The target is a cyclic nucleotide-binding protein from Pseudomonadota.

Target sequence: MEHVGKDELIFEQGGVARCAYALAAGSIRIVQTGGDGRQVIIRFVAQGEMFGTVPLFTDHLFPADAIAAEPSLIFLWSEADFLALIDRYPRLSVNVVRIIGACLAEAQDRIRELSTQRAERRIAHAVLRLASKAERNAEGNMAIDIPLRRKDLAEVSGTTLHTASRTLAAWQKAGLLVSHEQRLVIHDLPAIGRISEDVDR

Starting binder sequence: DEEEEEFFEKADKAFDKVRKEREKLAKEFRKALKKDGDIDSEEFKKILKKMLKFMFKAYYKFLMIELQAELMQ

A model of the two together, with the target as the first chain:
């Protein structure tokens, strides 16, 4: 068992992996650095969770830094000891599979969020252009009715029908608009405007 | 922008492929568990090792895709 201080580097991206780790107490952040020097926090390691295990099953090169977010206590096992534990205790393997499954889901969500942000800006721009031509109700900006098929929106926004449909469904769930088969009724045009201009989301 | 759409479409296809294979392995896992009920059997351990190897490789791939996506910002 080892103590690590706040901001102490436990292992480095690109370093050779020879051990598996577990967090006994504290908090560890997993951070990737890109070629331009930008850093992405991948996840925080929870108490009782193993980390640093991925490279032992791949190429033995850490894909990210592990940095203590606060003073922490960690356990280490040599690769041989860790692999022997997995072989001896199948329930440990089941738990590791569950943890990795959650990590996969989180990574997928983050990647889809990035994709959605970019497509959203293009779709918002298209909706705003179409809305500028649409008739407003007597109370002004309360609702705008646009005759529009989802396929047409995809074409004018430069996105796929699948992407446009998902975006409209998400905006409808959030109350920004109501999408009908041949109509789009906008309830919150300012929110769509903010989406079209948001370069830092 | 067209390059970004292609990248995210390829990523989405990769996620789908991983999900389908994971579901297939999970089905094999559940079938073996219900039939035998013995998590310690050699057949069950073989399925677990196969699943572990697959999951770690898939996660590594997703981390690399995520890094590339962030760098496109």
């Amino acid at each position: 068992m080892e103590h690590v201080g706040k901001d102490e580097l436990i292992f480095e991206q690109g370093g050779v992996a020879r051990c598996a780790y577990a967090l006994a107490a504290g908090s560890i952040r997993i951070v990737q650095t890109g070629g331009d020097g930008r850093q992405v926090i991948i996840r925080f390691v929870a108490q009782g969770e193993m980390f640093g295990t991925v490279p032992l099953f791949t190429d033995h090169l850490f894909p990210a830094d592990a940095i203590a977010a606060e003073p922490s206590l960690i356990f280490l096992w040599s690769e041989a000891d860790f692999l022997a534990l997995i072989d001896r205790y199948p329930r440990l393997s089941v738990n590791v599979v569950r943890i990795i499954g959650a990590c996969l889901a989180e990574a997928q969500d983050r990647i889809r969020e990035l994709s959605t942000q970019r497509a959203e800006r293009r779709i918002a721009h298209a909706v705003l252009r179409l809305a500028s031509k649409a008739e407003r109700n007597a109370e002004g900006n309360m609702a705008i009715d646009i005759p529009l098929r989802r396929k047409d929106l995809a074409e004018v926004s430069g996105t796929t029908l699948h992407t446009a449909s998902r975006t409209l469904a998400a905006w409808q769930k959030a109350g920004l608009l109501v999408s009908h088969e041949q109509r789009l009724v906008i309830h919150d045009l300012p929110a769509i405007g903010r989406i079209s201009e948001d370069v830092d989301r | 922008d067209e390059e970004e759409e292609e990248f995210f479409e390829k990523a989405d296809k990769a996620f789908d492929k991983v999900r389908k294979e994971r579901e297939k392995l999970a089905k094999e896992f559940r079938k073996a568990l219900k039939k035998d009920g013995d998590i310690d059997s050699e057949e069950f351990k073989k399925i677990l090792k196969k699943m572990l190897k697959f999951m770690f490789k898939a996660y590594y791939k997703f981390l690399m895709i995520e890094l590339q996506a962030e760098l496109m910002q």

Every structure and outcome here is a computed view of the interface, and none is a laboratory measurement.

## Mutant 1: position 67

With the binder's leucine 67 changed to tyrosine, predicted binding is much weaker than for the reference, the best design so far and for now the starting one. Leu67, on the second helix, lies against the target's Gln32. The mutant has no reliable pose, so the cause is uncertain, but a long, rigid ring may fit poorly beside this strand.

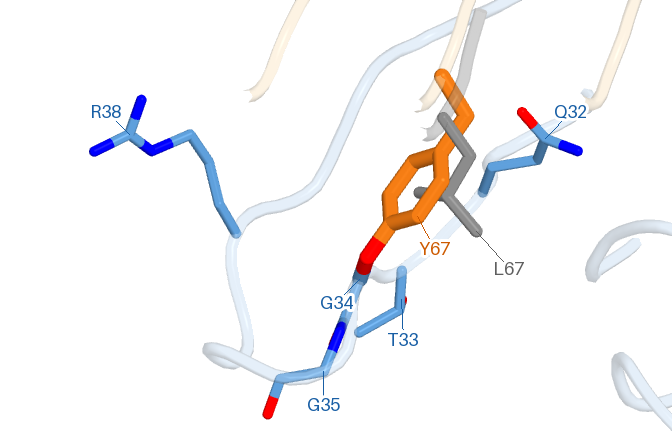
Leucine 67 to tyrosine near the target's Gln32, Thr33 and Gly34, with the old side chain gray, the new one orange and target residues blue. Dashes in these pictures mark polar contacts in a single prediction; some don't hold up in repeat predictions, and the text doesn't count them.

## Mutant 2: position 1

Should aspartate 1 be changed to glutamate, recognition of the target is predicted to deteriorate. Asp1 only grazes the target's Arg122, and Glu1 finds no lasting partner. Farther off, the binder's Met55 loses the target's Val97, and its Gln73 loses a backbone hydrogen bond to Arg38. The contacts do not explain why so mild an edit has this effect.

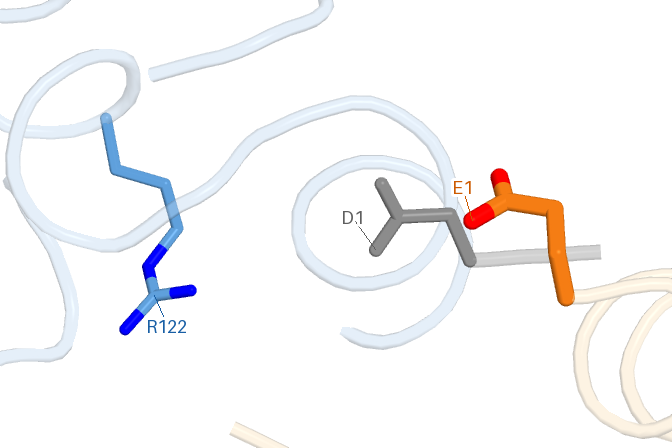
Aspartate 1 to glutamate, with the target's Arg122.

## Mutant 3: positions 11 and 55

Changing alanine 11 to lysine and methionine 55 to isoleucine produces much looser predicted binding than the reference. Ala11, on the first helix, skims the target's Ile111, while Met55, on the second, rests on Val97, Ile100 and Leu104. The mutant cannot be placed with confidence. A charge near the nonpolar Ile111 could be responsible, as could a shorter, branched side chain replacing the flexible methionine.

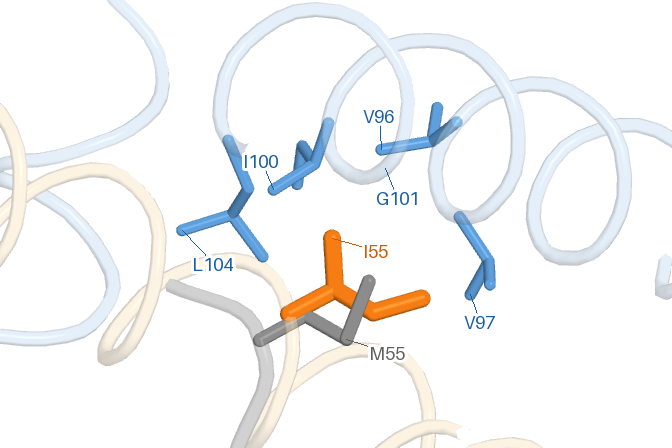
Methionine 55 to isoleucine, laid onto the reference pose near the target's Val97, Ile100 and Leu104.

## Mutant 4: positions 64 and 67

For predicted binding, methionine 64 to serine together with leucine 67 to tyrosine is detrimental. In the reference, Met64 brushes the target's Gln32 and Pro63, and Leu67 sits on Gln32. The setback is smaller than with Tyr67 alone, perhaps because serine leaves the ring more room, but neither mutant has a dependable pose to support that idea.

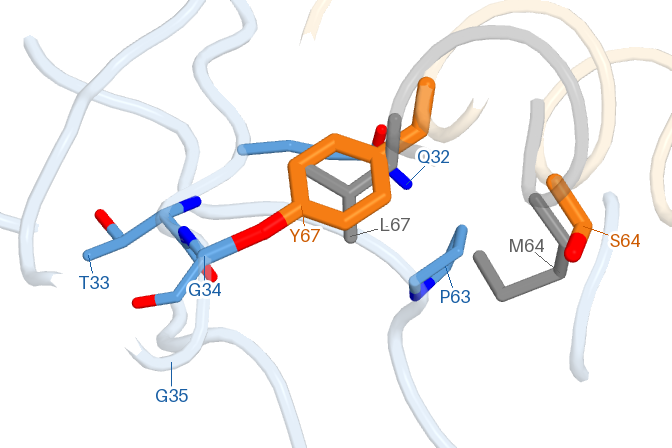
Methionine 64 to serine and leucine 67 to tyrosine, with the target's Gln32, Gly34 and Pro63.

## Mutant 5: positions 63 and 66

With leucine 63 changed to threonine and glutamate 66 to aspartate, modelled binding is far weaker than for the reference. Leu63 covers the target's Ile42, and Glu66 lies along Arg110 and Ile111, forming a salt bridge with the arginine. No trustworthy pose emerges. Both replacements are shorter and less suited to a helix, so lost reach or a less stable second helix are plausible causes, though neither edit can be singled out.

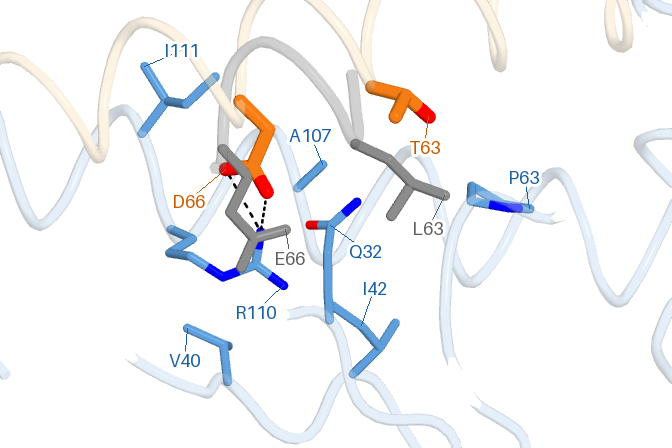
Leucine 63 to threonine and glutamate 66 to aspartate, with the target's Ile42, Arg110 and Ile111.

## Mutant 6: position 62

Should phenylalanine 62 become leucine, recognition of the target is expected to deteriorate. Phe62, on the second helix, spans the target's Leu104 and Ala107, and the mutant's placement is uncertain. Leucine is also hydrophobic, which suggests that the ring's size and flat shape matter, perhaps to fill the space above the small alanine.

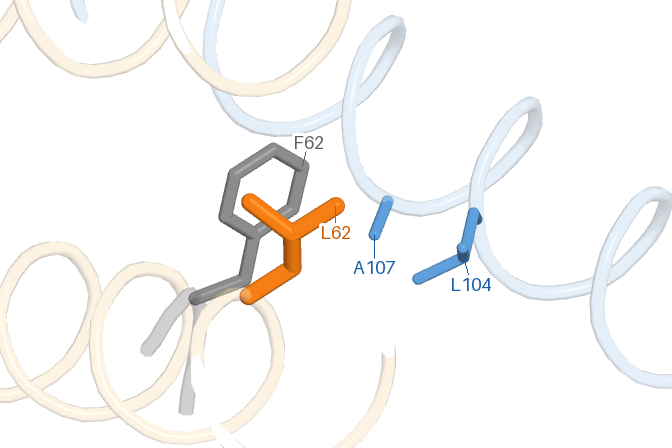
Phenylalanine 62 to leucine, with the target's Leu104 and Ala107.

## Mutant 7: position 12

Changing aspartate 12 to glutamate produces tighter predicted binding than the reference. Both acids form a salt bridge from the first helix to the target's Arg112. Glutamate is longer and more comfortable in a helix, which may let it hold the bridge with less strain.

The binder's Phe15 now also meets Arg112, and its Lys45 and Lys49 gain contacts with the target's Asp87, while its Gln73 gives up the hydrogen bond to Arg38. This mutant becomes the reference.

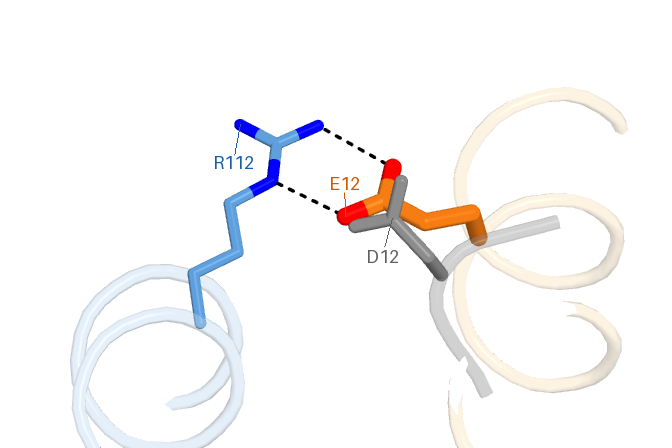
Aspartate 12 to glutamate, with the target's Arg112.

## Mutant 8: position 58

For modelled binding, alanine 58 to leucine is strongly detrimental. Ala58 sits directly against the target's Leu104, which the binder's Met55, Tyr59 and Phe62 also surround. The mutant has no convincing pose. There is probably no room for more than a small side chain, so leucine would hold the helices apart.

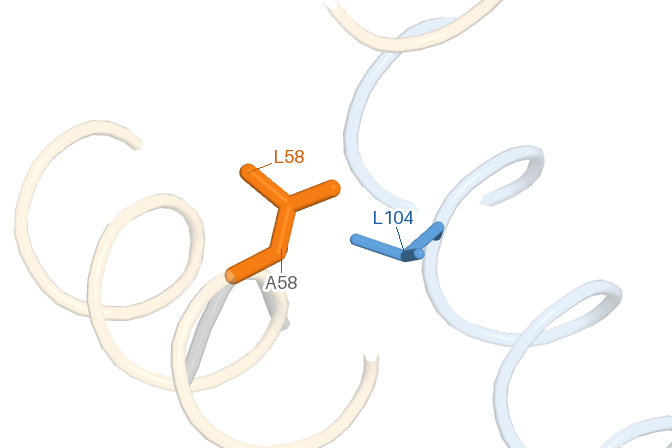
Alanine 58 to leucine, with the target's Leu104.

## Mutant 9: positions 4 and 48

With glutamate 4 changed to tyrosine and leucine 48 to glycine, predicted binding is about the same as for the reference. Glu4 forms salt bridges with the target's Arg118 and Arg122. Tyr4 loses these but still leans on Arg118 and hydrogen bonds to the backbone of Leu114 and Ser115.

Leu48 covers the target's Pro90, Ser93 and Val94, whereas Gly48 hardly reaches Ser93. The binder's Ala69 and Gln73 also pick up the target's Leu114. Gains may offset losses, or both positions may be tolerant. Neither edit is kept.

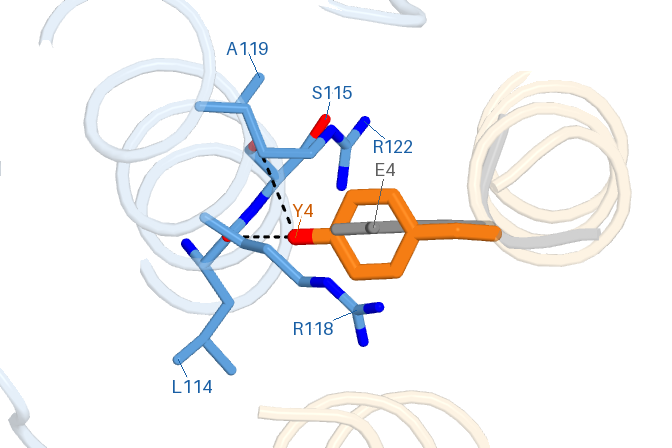
Glutamate 4 to tyrosine, with the target's Leu114, Ser115, Arg118 and Arg122.

## Mutant 10: position 56

Should phenylalanine 56 become methionine, recognition of the target is predicted to improve. Phe56, midway along the second helix, occupies a largely nonpolar patch formed by the target's Thr53, Val54, Phe57, Val96 and Ile100. Met56 keeps all but Val96. Since the gain comes without new partners, a flexible chain may simply fit this patch better than a rigid ring. Met56 joins Glu12 in the reference.

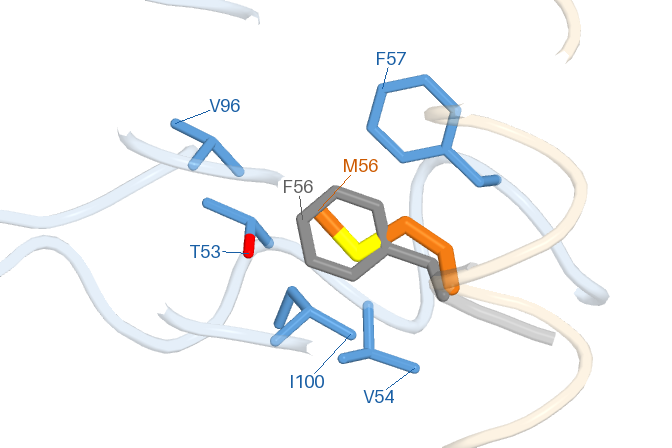
Phenylalanine 56 to methionine, with the target's Thr53, Val54, Phe57, Val96 and Ile100.

## Mutant 11: positions 66 and 72

Changing glutamate 66 to glutamine and methionine 72 to phenylalanine produces tighter computed binding than the reference. Gln66 stays against the target's Arg110 and Ile111 without the salt bridge, which the binder's Glu70 now supplies. Set beside the mutant carrying Asp66, this hints that length matters more than charge here.

Met72 has a backbone hydrogen bond to the target's Arg118, whereas Phe72 only brushes Arg38. The binder's Gln73 gains the target's Leu114, and its Phe8 loses Arg118. The benefit cannot be assigned to either edit alone, and both enter the reference.

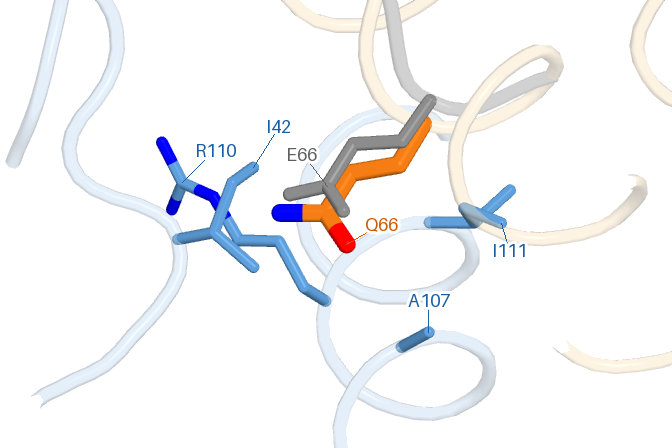
Glutamate 66 to glutamine, with the target's Arg110 and Ile111.

## Mutant 12: position 52

For predicted binding, leucine 52 to isoleucine is neutral. Both side chains reach from the second helix to the target's Phe57, Val96 and Val97. Isoleucine trades Ile86 for Ser93, and the binder's Lys49 adds packing against the target's Asp87. The patch seems to accept either shape of hydrophobic side chain, and Leu52 stays.

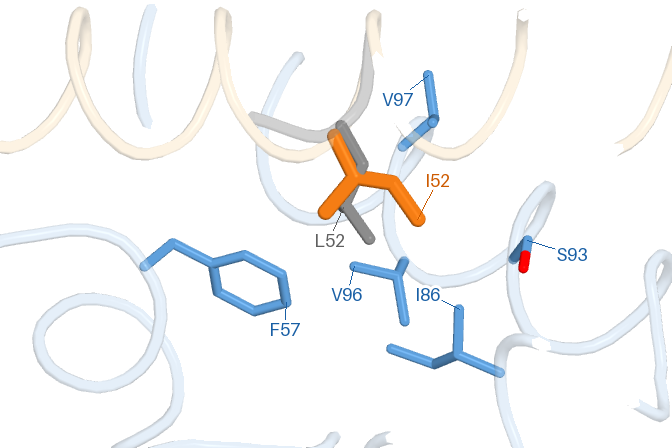
Leucine 52 to isoleucine, with the target's Phe57, Ile86, Ser93, Val96 and Val97.

## Mutant 13: position 65

With isoleucine 65 changed to leucine, expected binding is much like that of the reference. Ile65 presses on the target's Ile111, and Leu65 makes only glancing contact. The binder's Ala69, a helical turn away, now meets Ile111 and may make up the difference. The reference keeps Ile65.

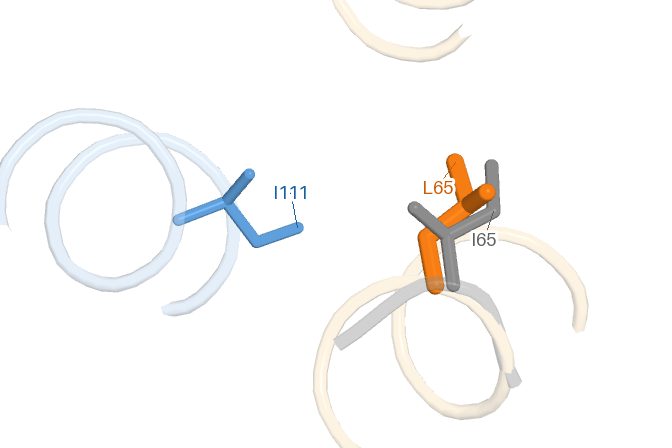
Isoleucine 65 to leucine, with the target's Ile111.

## Mutant 14: positions 40 and 60

Should aspartate 40 become glutamate and tyrosine 60 become lysine, recognition of the target is predicted to remain essentially unaltered. In the binder's loop, Glu40 settles against the target's Pro90, which Asp40 only skims. Tyr60 covers the target's Val54, Thr58 and Pro63, while Lys60 retains Thr58 and forms a salt bridge with Asp59.

The binder's Lys49 meanwhile loses its bridge to the target's Asp87. The new contacts may roughly balance the lost ones, and neither edit is carried forward.

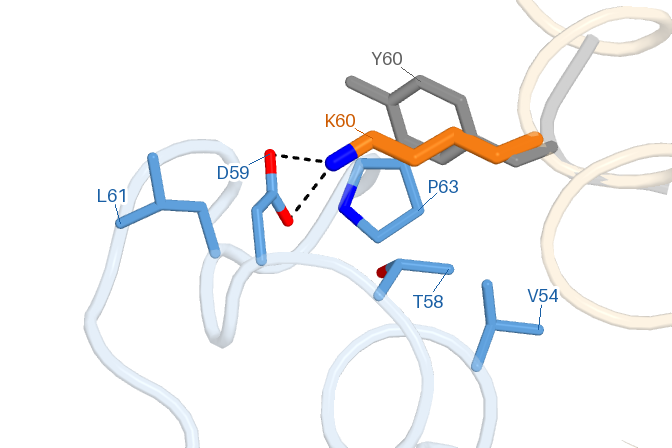
Tyrosine 60 to lysine, with the target's Val54, Thr58, Asp59 and Pro63.

## Mutant 15: position 59

Changing tyrosine 59 to leucine produces predicted binding about equivalent to the reference. Leu59 meets the same target residues as Tyr59, namely Val54, Ile100, Cys103 and Leu104, and the binder's Phe72 gains contact with the target's Arg118. Nonpolar bulk appears sufficient here, with no need for the ring or its hydroxyl. Tyr59 is retained.

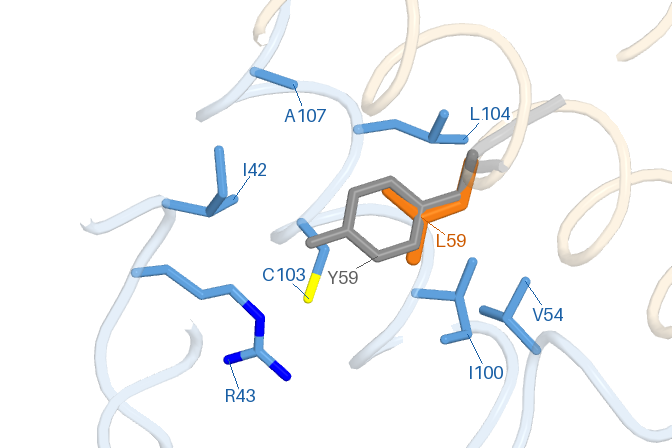
Tyrosine 59 to leucine, with the target's Val54, Ile100, Cys103 and Leu104.

## Mutant 16: position 57

For computed binding, lysine 57 to proline is severely detrimental. Lys57 has only light contact with the target's Phe57 and Thr58, yet the mutant has no reliable pose. Proline cannot donate a backbone hydrogen bond, so it probably distorts the second helix amid the residues that carry the interface. Lys57 stays.

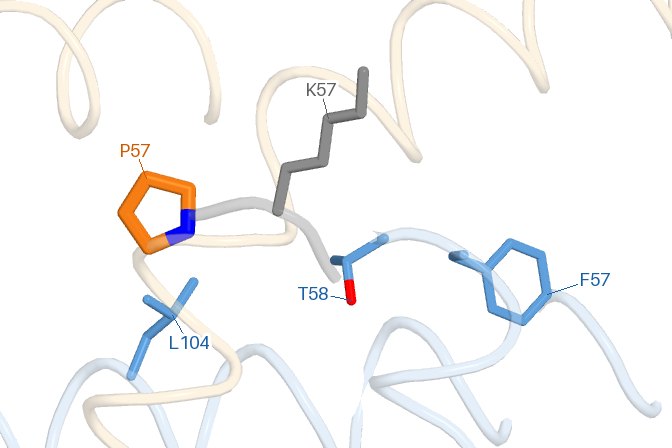
Lysine 57 to proline, laid onto the reference pose near the target's Phe57, Thr58 and Leu104.

## The resulting design

The best design is mutant 11, which carries aspartate 12 to glutamate, phenylalanine 56 to methionine, glutamate 66 to glutamine and methionine 72 to phenylalanine. Its interface is modelled with confidence, and its predicted binding is far better than that of the starting design.

Final binder sequence: DEEEEEFFEKAEKAFDKVRKEREKLAKEFRKALKKDGDIDSEEFKKILKKMLKFMMKAYYKFLMIQLQAELFQ

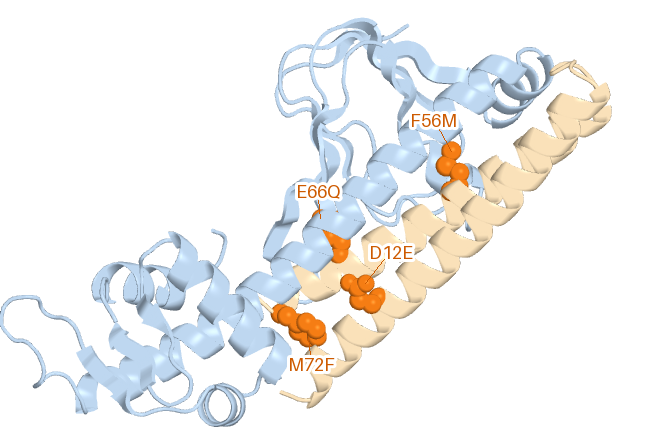
The whole final complex, with the target pale blue, the binder pale orange and the side chains that differ from the start as orange spheres.

## What this target wants

The predictions favor an unbroken helix laying nonpolar side chains along the target's Val54, Phe57, Val96, Val97, Ile100 and Leu104. Binder positions 52, 55, 56, 58, 59 and 62 form this core. Position 56 prefers methionine to phenylalanine, 58 appears to need a small residue, and 62 does better with phenylalanine than leucine. Position 52 accepts leucine or isoleucine, as does 65 farther along, and 59 accepts tyrosine or leucine.

Around the core, the predictions favor glutamate at binder position 12 for the target's Arg112, with Phe8 and Phe15 covering Ile111. Gln66 and Phe72 are favored as a pair, with Glu70 supplying the charge for the target's Arg110. The binder's Glu4 and Lys49 pair with Arg118 and Asp87, though mutants lacking either bridge fare about as well.

The predictions argue against proline within the second helix, leucine at 58, tyrosine at 67 and, for unclear reasons, glutamate at 1. They also disfavor Lys11 with Ile55 and Thr63 with Asp66, each tested only as a pair, so Ala11, Met55, Leu63 and a longer side chain at 66 remain the safer choices.